# Exploring an antibody interface on an Aspergillus CSD protein

Our target is a CSD domain-containing protein from Aspergillus: MPQGVVVFFDPQGYGVISQDSSEQKFPFYGTDIVVGEDEEPSFPHPTTKVQFEVEEQDGQKLAVKIKFIN

Our starting binder is an antibody Fv: VH: EVQLVESGGGLVQPGGSLRLSCAASGFDLRFYIIHWVRQAPGKGLEWVAATLASRGITTYADSVKGRFTISADTSKNTAYLQMNSLRAEDTAVYYCARGEILDEAAMDYWGQGTLVTVSS VL: DIQMTQSPSSLSASVGDRVTITCRASQSIYDVLAWYQQKPGKAPKLLIYSASTLQSGVPSRFSGSRSGTDFTLTISSLQPEDFATYYCQQTHNGYTFGQGTKVEIK

The two are predicted to dock like this:
Amino acid sequence: MPQGVVVFFDPQGYGVISQDSSEQKFPFYGTDIVVGEDEEPSFPHPTTKVQFEVEEQDGQKLAVKIKFIN
Amino acid sequence: EVQLVESGGGLVQPGGSLRLSCAASGFDLRFYIIHWVRQAPGKGLEWVAATLASRGITTYADSVKGRFTISADTSKNTAYLQMNSLRAEDTAVYYCARGEILDEAAMDYWGQGTLVTVSS
Amino acid sequence: DIQMTQSPSSLSASVGDRVTITCRASQSIYDVLAWYQQKPGKAPKLLIYSASTLQSGVPSRFSGSRSGTDFTLTISSLQPEDFATYYCQQTHNGYTFGQGTKVEIK
Repeated sequence: MPQGVVVFFDPQGYGVISQDSSEQKFPFYGTDIVVGEDEEPSFPHPTTKVQFEVEEQDGQKLAVKIKFIN
Repeated sequence: EVQLVESGGGLVQPGGSLRLSCAASGFDLRFYIIHWVRQAPGKGLEWVAATLASRGITTYADSVKGRFTISADTSKNTAYLQMNSLRAEDTAVYYCARGEILDEAAMDYWGQGTLVTVSS
Repeated sequence: DIQMTQSPSSLSASVGDRVTITCRASQSIYDVLAWYQQKPGKAPKLLIYSASTLQSGVPSRFSGSRSGTDFTLTISSLQPEDFATYYCQQTHNGYTFGQGTKVEIK
């Protein structure tokens, strides 16, 4: 499972994750953040640590199934 | 090769309406943030509106909410700004600009601008 | 809303001078700040994004830095073509521009 950090997030629901091992950057959308049943949704911010998967949609690689870690 | 071309500016009376167009070429408009930014004569830059067509996201400056509508026709690779209930303070050159999510929506390409004059 | 306060409003400098323009955010915007150059009668041009990342094709005499909510654009050796107005812009929450700094060549 790739891990990285959020480097940008716009409250309108889009952002950027930088993967720890490669420093490759992926766009992501707020709707792809996984929130536990009993958790309040929260905005990620720059420096938020995440675990994620990479999917290709419409020829673009996106970070999906994003889970906050630590 | 990346280009943005605005059109539709002109003279309009207060209370009137005008529709601006932003024709994009060299990239797929769906996957970029398209902004409208205006500049009144002799004044600074003022952001007006933004859209990310692939996600249906739109945002507006408080000064134009309820009067202006940003939209896109992805089949024509063109964004629009519908301006209603125009006021003298809306007089400005209107630019469209492109931003990439990966570059924090910073505006890397701009059109040439189109002048909107709101006057009796 | 996040306000961006630019200083100075204008300055005059000689070719070869080091020029510093500052922009202060009313709250934390992390590194999510861009700088633009605009010459009279033309559209703005992106110089820097993410506070310090130089846009492709921009001369290396331009640099950006951050200290907390204070951001600085530096021109290390002013050239005649650098006569322009400079704007900062935050893109962290909304897309607010500073009011601009006019740089005049003596």

The site combines strand residues, including the target's Phe8, Tyr14, Phe26 and Tyr29, with loops bearing Pro11, Gln12 and Pro46. Numbering runs sequentially along each chain. Residues marked heavy or light belong to the antibody, and the rest to the target. Every structure here, and every gain, loss or tie, is computed rather than measured.

## 1. Light Tyr30

As a result of changing light tyrosine 30 to serine, predicted affinity decreases. This CDR-L1 tyrosine rests against the target's His45 and Pro46, while serine makes no lasting contact and is probably too short to cover that loop. We keep the starting design.

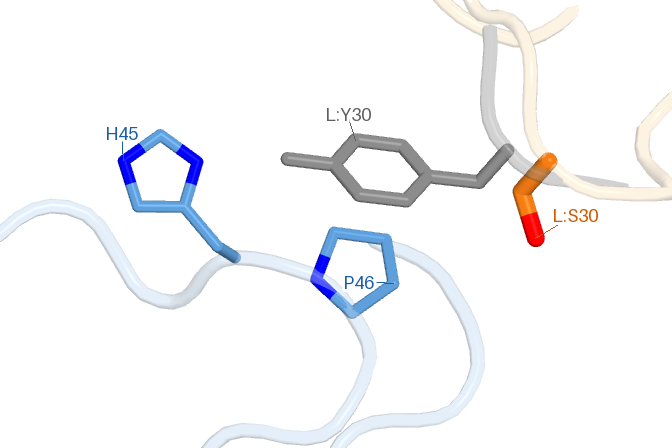
Light tyrosine 30 to serine beside His45 and Pro46, with the old side chain gray, the new one orange and target residues blue. The close-ups each come from a single predicted structure, whose polar contacts are dashed; the text follows the consensus of the predictions, so the two can differ.

## 2. Light Tyr95

Relative to the current lead, changing light tyrosine 95 to leucine is predicted to bind better. In CDR-L3, the tyrosine hydrogen-bonds to Asp10 and Tyr14, whereas leucine has no persistent partner on the target. The contacts don't explain the gain, though such bonds may barely repay the cost of displacing water. We carry light Leu95 forward.

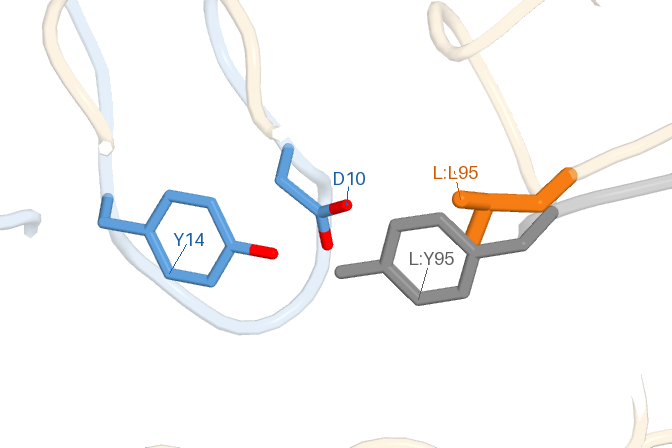
Light tyrosine 95 to leucine, with the target's Asp10 and Tyr14.

## 3. Light Val32

After we change light valine 32 to asparagine, modelled binding deteriorates sharply. This CDR-L1 position gives up packing against Phe8 for a hydrogen bond to the backbone of Val7. In this setting, the polar contact apparently cannot make up for the hydrophobic one. The current lead stands.

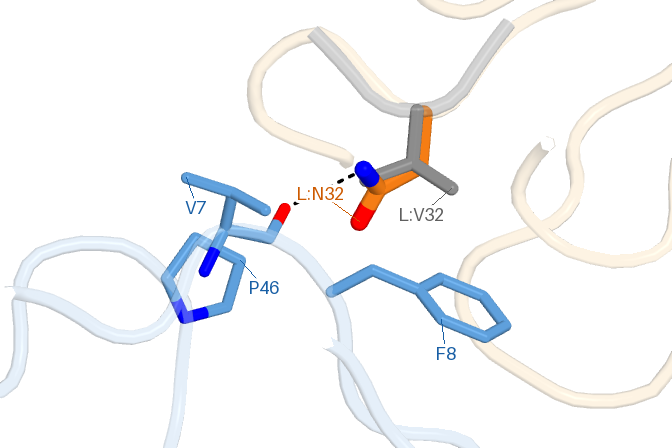
Light valine 32 to asparagine, near the target's Val7, Phe8 and Pro46.

## 4. Heavy Leu102

Now look at heavy leucine 102 to alanine, which severely impairs predicted binding. From CDR-H3, leucine nestles against Val16, Lys25, Phe26 and Pro27. With alanine, the model cannot place the antibody reliably, suggesting that a methyl group leaves too much of this patch unfilled. Leucine stays.

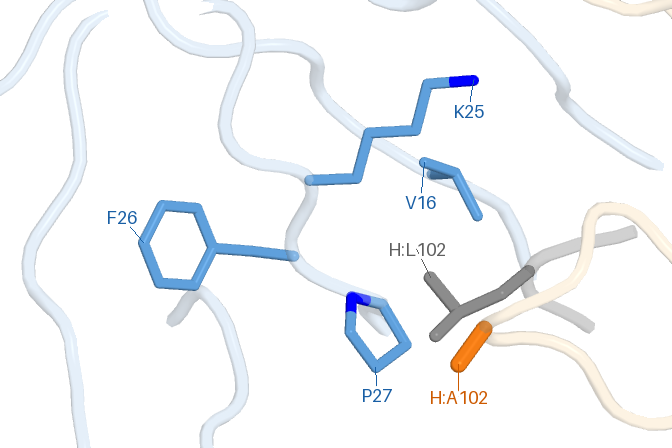
Heavy leucine 102 to alanine, with the target's Val16, Lys25, Phe26 and Pro27.

## 5. Light Tyr30

Following the edit of light tyrosine 30 to arginine, computed binding is greatly reduced. Tyrosine lies against Pro46 in the current lead, and the arginine variant yields no trustworthy complex. A flexible, charged chain may be a poor substitute for a flat ring against proline. We retain tyrosine.

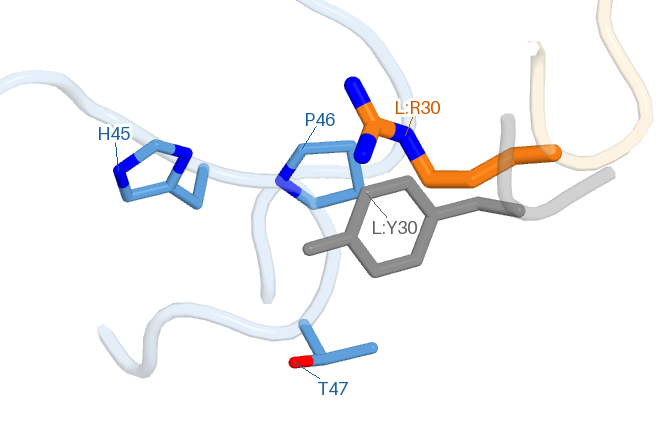
Light tyrosine 30 to arginine, beside the target's His45, Pro46 and Thr47.

## 6. Heavy Asp103

When we change heavy aspartate 103 to lysine, predicted binding improves. Neither side chain at this CDR-H3 position touches the target consistently, so contacts offer no explanation. The target is acidic overall, and the charge reversal might help at a distance, but that is conjecture. Heavy Lys103 joins the current lead.

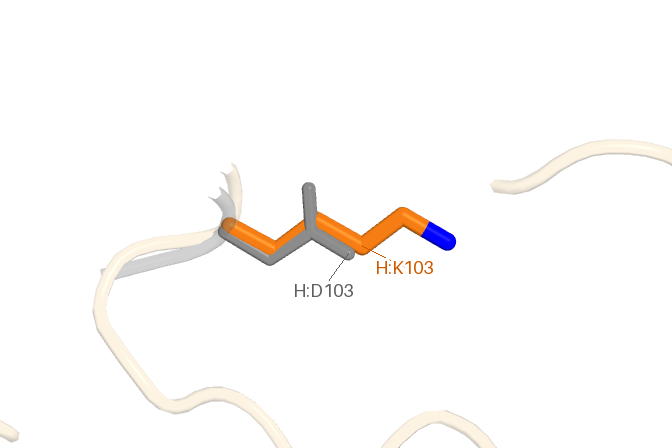
Heavy aspartate 103 to lysine, with no target residue close enough to draw.

## 7. Heavy Leu102

As a result of changing heavy leucine 102 to tyrosine, predicted affinity falls steeply. Leucine's fit against Val16 and Lys25 through Pro27 gives way to an uncertain docking. Alanine was presumably too small, and a rigid ring with a hydroxyl may be too large or the wrong shape. We keep leucine.

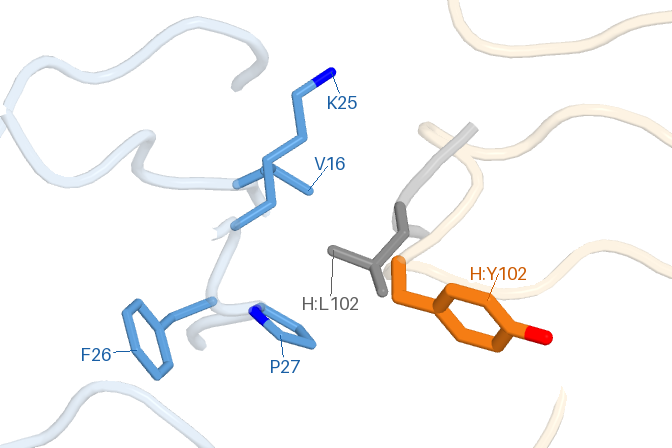
Heavy leucine 102 to tyrosine, with the target's Val16, Lys25, Phe26 and Pro27.

## 8. Heavy Leu102

Relative to the current lead, changing heavy leucine 102 to tryptophan is expected to bind far worse. Again, the packing around Val16 and Phe26 is replaced by a complex the model cannot settle. Together, these variants suggest that the patch selects for size and shape as well as hydrophobicity. The edit is dropped.

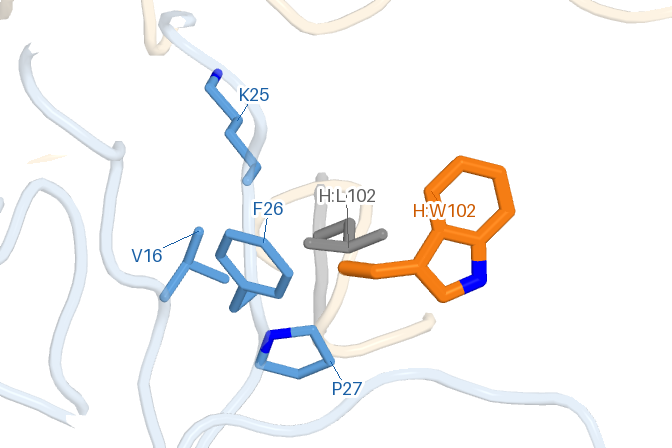
Heavy leucine 102 to tryptophan, with the target's Val16, Lys25, Phe26 and Pro27.

## 9. Heavy Phe31 and Ile101

After we change heavy phenylalanine 31 to serine and heavy isoleucine 101 to leucine, modelled binding deteriorates badly. The CDR-H1 phenylalanine leans on Asp58 and Gln60, while the CDR-H3 isoleucine meets Tyr14, Gly15, Pro27 and Tyr29. The variant has no dependable placement. Losing the ring or shifting the branch point could each spoil packing, and we cannot separate them. Neither edit is kept.

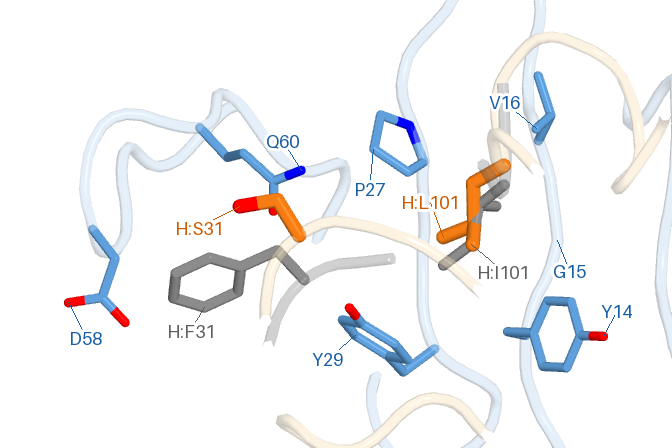
Heavy isoleucine 101 to leucine and heavy phenylalanine 31 to serine, with target residues including Tyr14, Pro27, Tyr29, Asp58 and Gln60.

## 10. Light His92

Consider light histidine 92 to arginine, which strongly impairs predicted binding. This CDR-L3 histidine only grazes Phe9, Pro11 and Pro46. Arginine adds a hydrogen bond to the Phe9 backbone, and light Asn93 settles against Pro11. Those gains don't account for the loss; perhaps confining a charge among nonpolar rings is costly. Histidine stays.

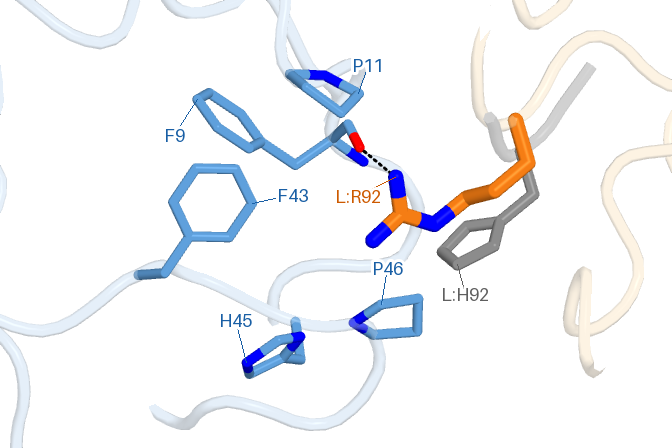
Light histidine 92 to arginine, with target residues including Phe9, Pro11 and Pro46.

## 11. Light Val32 and Asn93

Following the edits of light valine 32 to asparagine and light asparagine 93 to aspartate, computed binding is enhanced. Light Asn32 again trades Phe8 packing for the Val7 backbone bond, while light Asp93 in CDR-L3 firms up a glancing contact with Pro11.

Recall that light Asn32 fared very poorly in step 3. Its effect seems to depend on context, but that context now includes both light Asp93 and heavy Lys103, so we cannot credit the aspartate alone. Both edits enter the current lead.

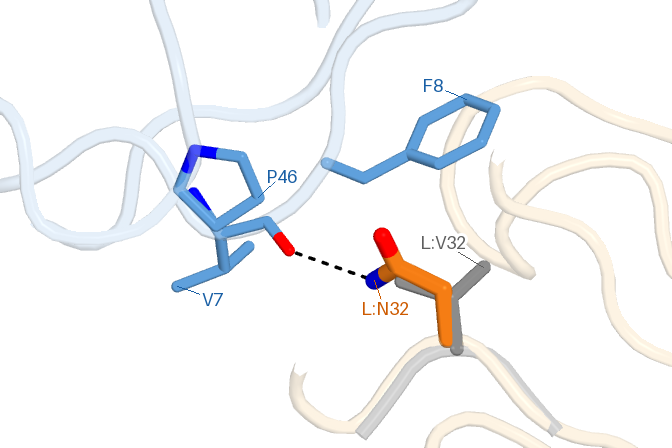
Light valine 32 to asparagine, with the target's Val7, Phe8 and Pro46.

## 12. Light Tyr30 and Ser50

When we change light tyrosine 30 to methionine and light serine 50 to threonine, predicted binding suffers greatly. Methionine preserves the tyrosine's contacts, now with Pro46 and Thr47. Threonine in CDR-L2 loses serine's faint touch on Lys25, and light Asp93 no longer packs against Pro11. The interface may have shifted, but either edit could be responsible. We discard both.

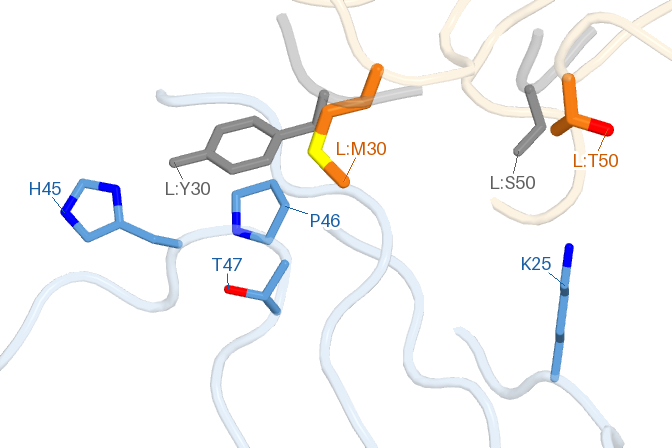
Light tyrosine 30 to methionine and light serine 50 to threonine, with the target's Lys25, His45, Pro46 and Thr47.

## 13. Light Tyr30

As a result of changing light tyrosine 30 to phenylalanine, predicted affinity holds about level. Both rings lie against Pro46 and Thr47, suggesting that the hydroxyl contributes little. The current lead keeps its tyrosine.

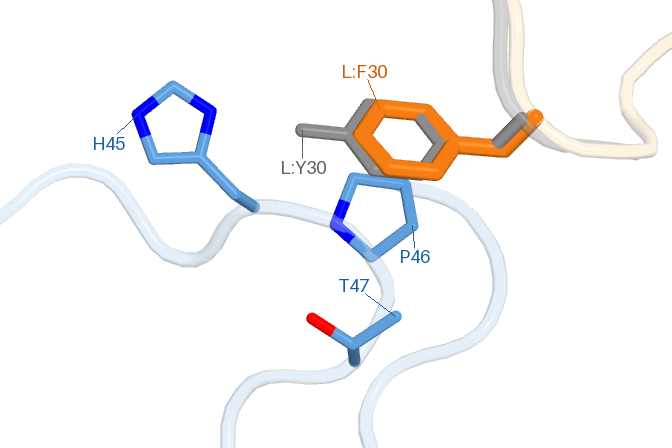
Light tyrosine 30 to phenylalanine, beside the target's His45, Pro46 and Thr47.

## 14. Heavy Leu52 and Arg55

Relative to the current lead, changing heavy leucine 52 to phenylalanine and heavy arginine 55 to methionine is predicted to bind much worse. Both sit in CDR-H2. Phenylalanine presses against Tyr14 and Tyr29, which leucine only brushes. Methionine keeps arginine's contact with Tyr29 but loses its hydrogen bond to Thr31, and heavy Ile101 loses touch with Tyr29. Crowding, the missing bond or both could be at fault. Neither edit is retained.

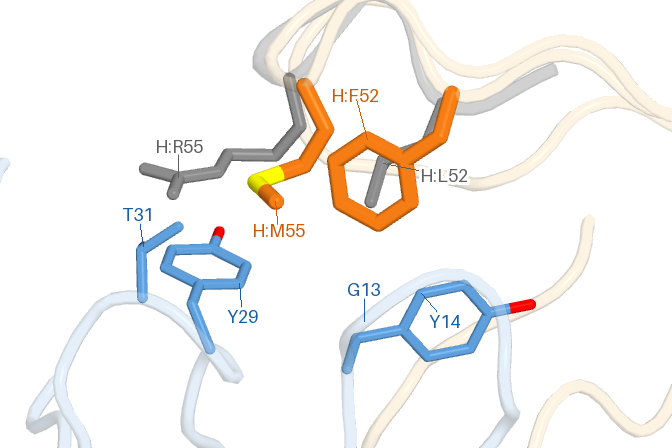
Heavy arginine 55 to methionine and heavy leucine 52 to phenylalanine, with the target's Gly13, Tyr14, Tyr29 and Thr31.

## 15. Heavy Ser54

After we change heavy serine 54 to isoleucine, modelled binding remains comparable. This CDR-H2 serine skims Tyr29, and isoleucine skims both Tyr29 and Asp58. The extra bulk probably buries too little surface to matter. Serine stays.

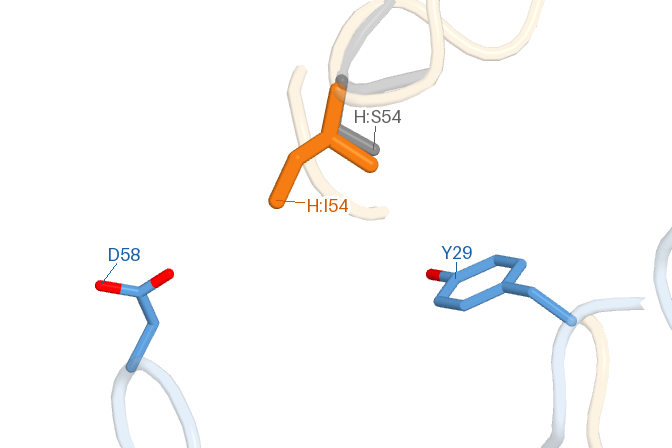
Heavy serine 54 to isoleucine, near the target's Tyr29 and Asp58.

## 16. Heavy Phe31 and Glu104

Now take heavy phenylalanine 31 to leucine with heavy glutamate 104 to aspartate, which hardly moves predicted binding. Leucine replaces the ring's packing on Asp58 with marginal contacts to Asp58 and Gln60. In CDR-H3, aspartate meets Phe8 as glutamate does. Heavy Arg30 also gains a salt bridge with Asp58, so small losses and gains may cancel. The current lead is unchanged.

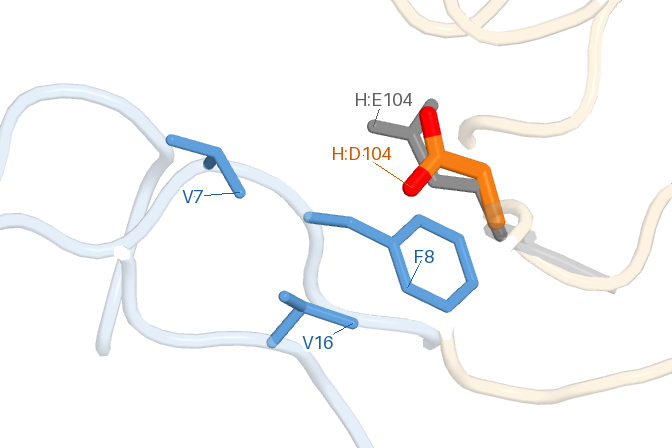
Heavy glutamate 104 to aspartate, with the target's Val7, Phe8 and Val16.

## 17. Light Tyr30

Following the edit of light tyrosine 30 to tryptophan, computed binding is essentially unaltered. The larger ring covers Pro46 and Thr47 as tyrosine does, so this loop appears to accept any of the aromatics tried without rewarding extra size. We keep tyrosine.

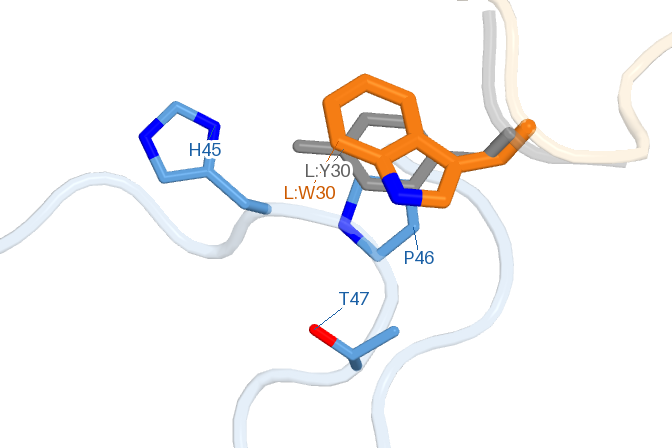
Light tyrosine 30 to tryptophan, beside the target's His45, Pro46 and Thr47.

## What this target wants

The best design comes from step 11 and carries heavy Lys103 with light Asn32, Asp93 and Leu95. It is predicted to bind far better than the start, through a confidently modelled interface.

Here is its sequence: VH: EVQLVESGGGLVQPGGSLRLSCAASGFDLRFYIIHWVRQAPGKGLEWVAATLASRGITTYADSVKGRFTISADTSKNTAYLQMNSLRAEDTAVYYCARGEILKEAAMDYWGQGTLVTVSS VL: DIQMTQSPSSLSASVGDRVTITCRASQSIYDNLAWYQQKPGKAPKLLIYSASTLQSGVPSRFSGSRSGTDFTLTISSLQPEDFATYYCQQTHDGLTFGQGTKVEIK

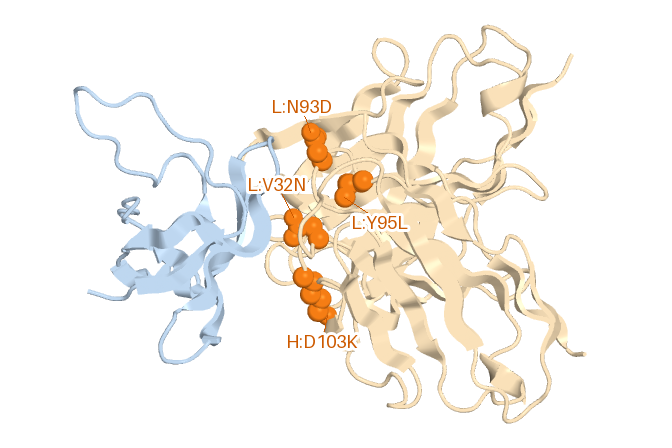
The whole final complex, with the target pale blue, the binder pale orange and side chains that differ from the start as orange spheres.

The predictions favor a branched aliphatic core in CDR-H3. Heavy Leu102 covers Val16 and Lys25 through Pro27, and every replacement tried, smaller or aromatic, fares far worse. Heavy Ile101 spans Tyr14 to Tyr29, and heavy Arg55 holds Tyr29 and Thr31, though both were tested only in paired edits. Heavy Phe31, Ile33, Ile57, Thr59 and Glu104 supply the surrounding packing.

On the light chain, the predictions favor an aromatic ring at position 30 against Pro46 and Thr47, and histidine at 92. They support light Asn32 only in company with light Asp93 and heavy Lys103. Light Leu95 and heavy Lys103 each help the modelled binding without steady target contact.

They argue against serine or arginine at light 30, arginine at light 92, and the pairing of heavy Phe52 with Met55. Above all, they favor preserving snug packing, since an added hydrogen bond alone is a poor guide to predicted affinity here.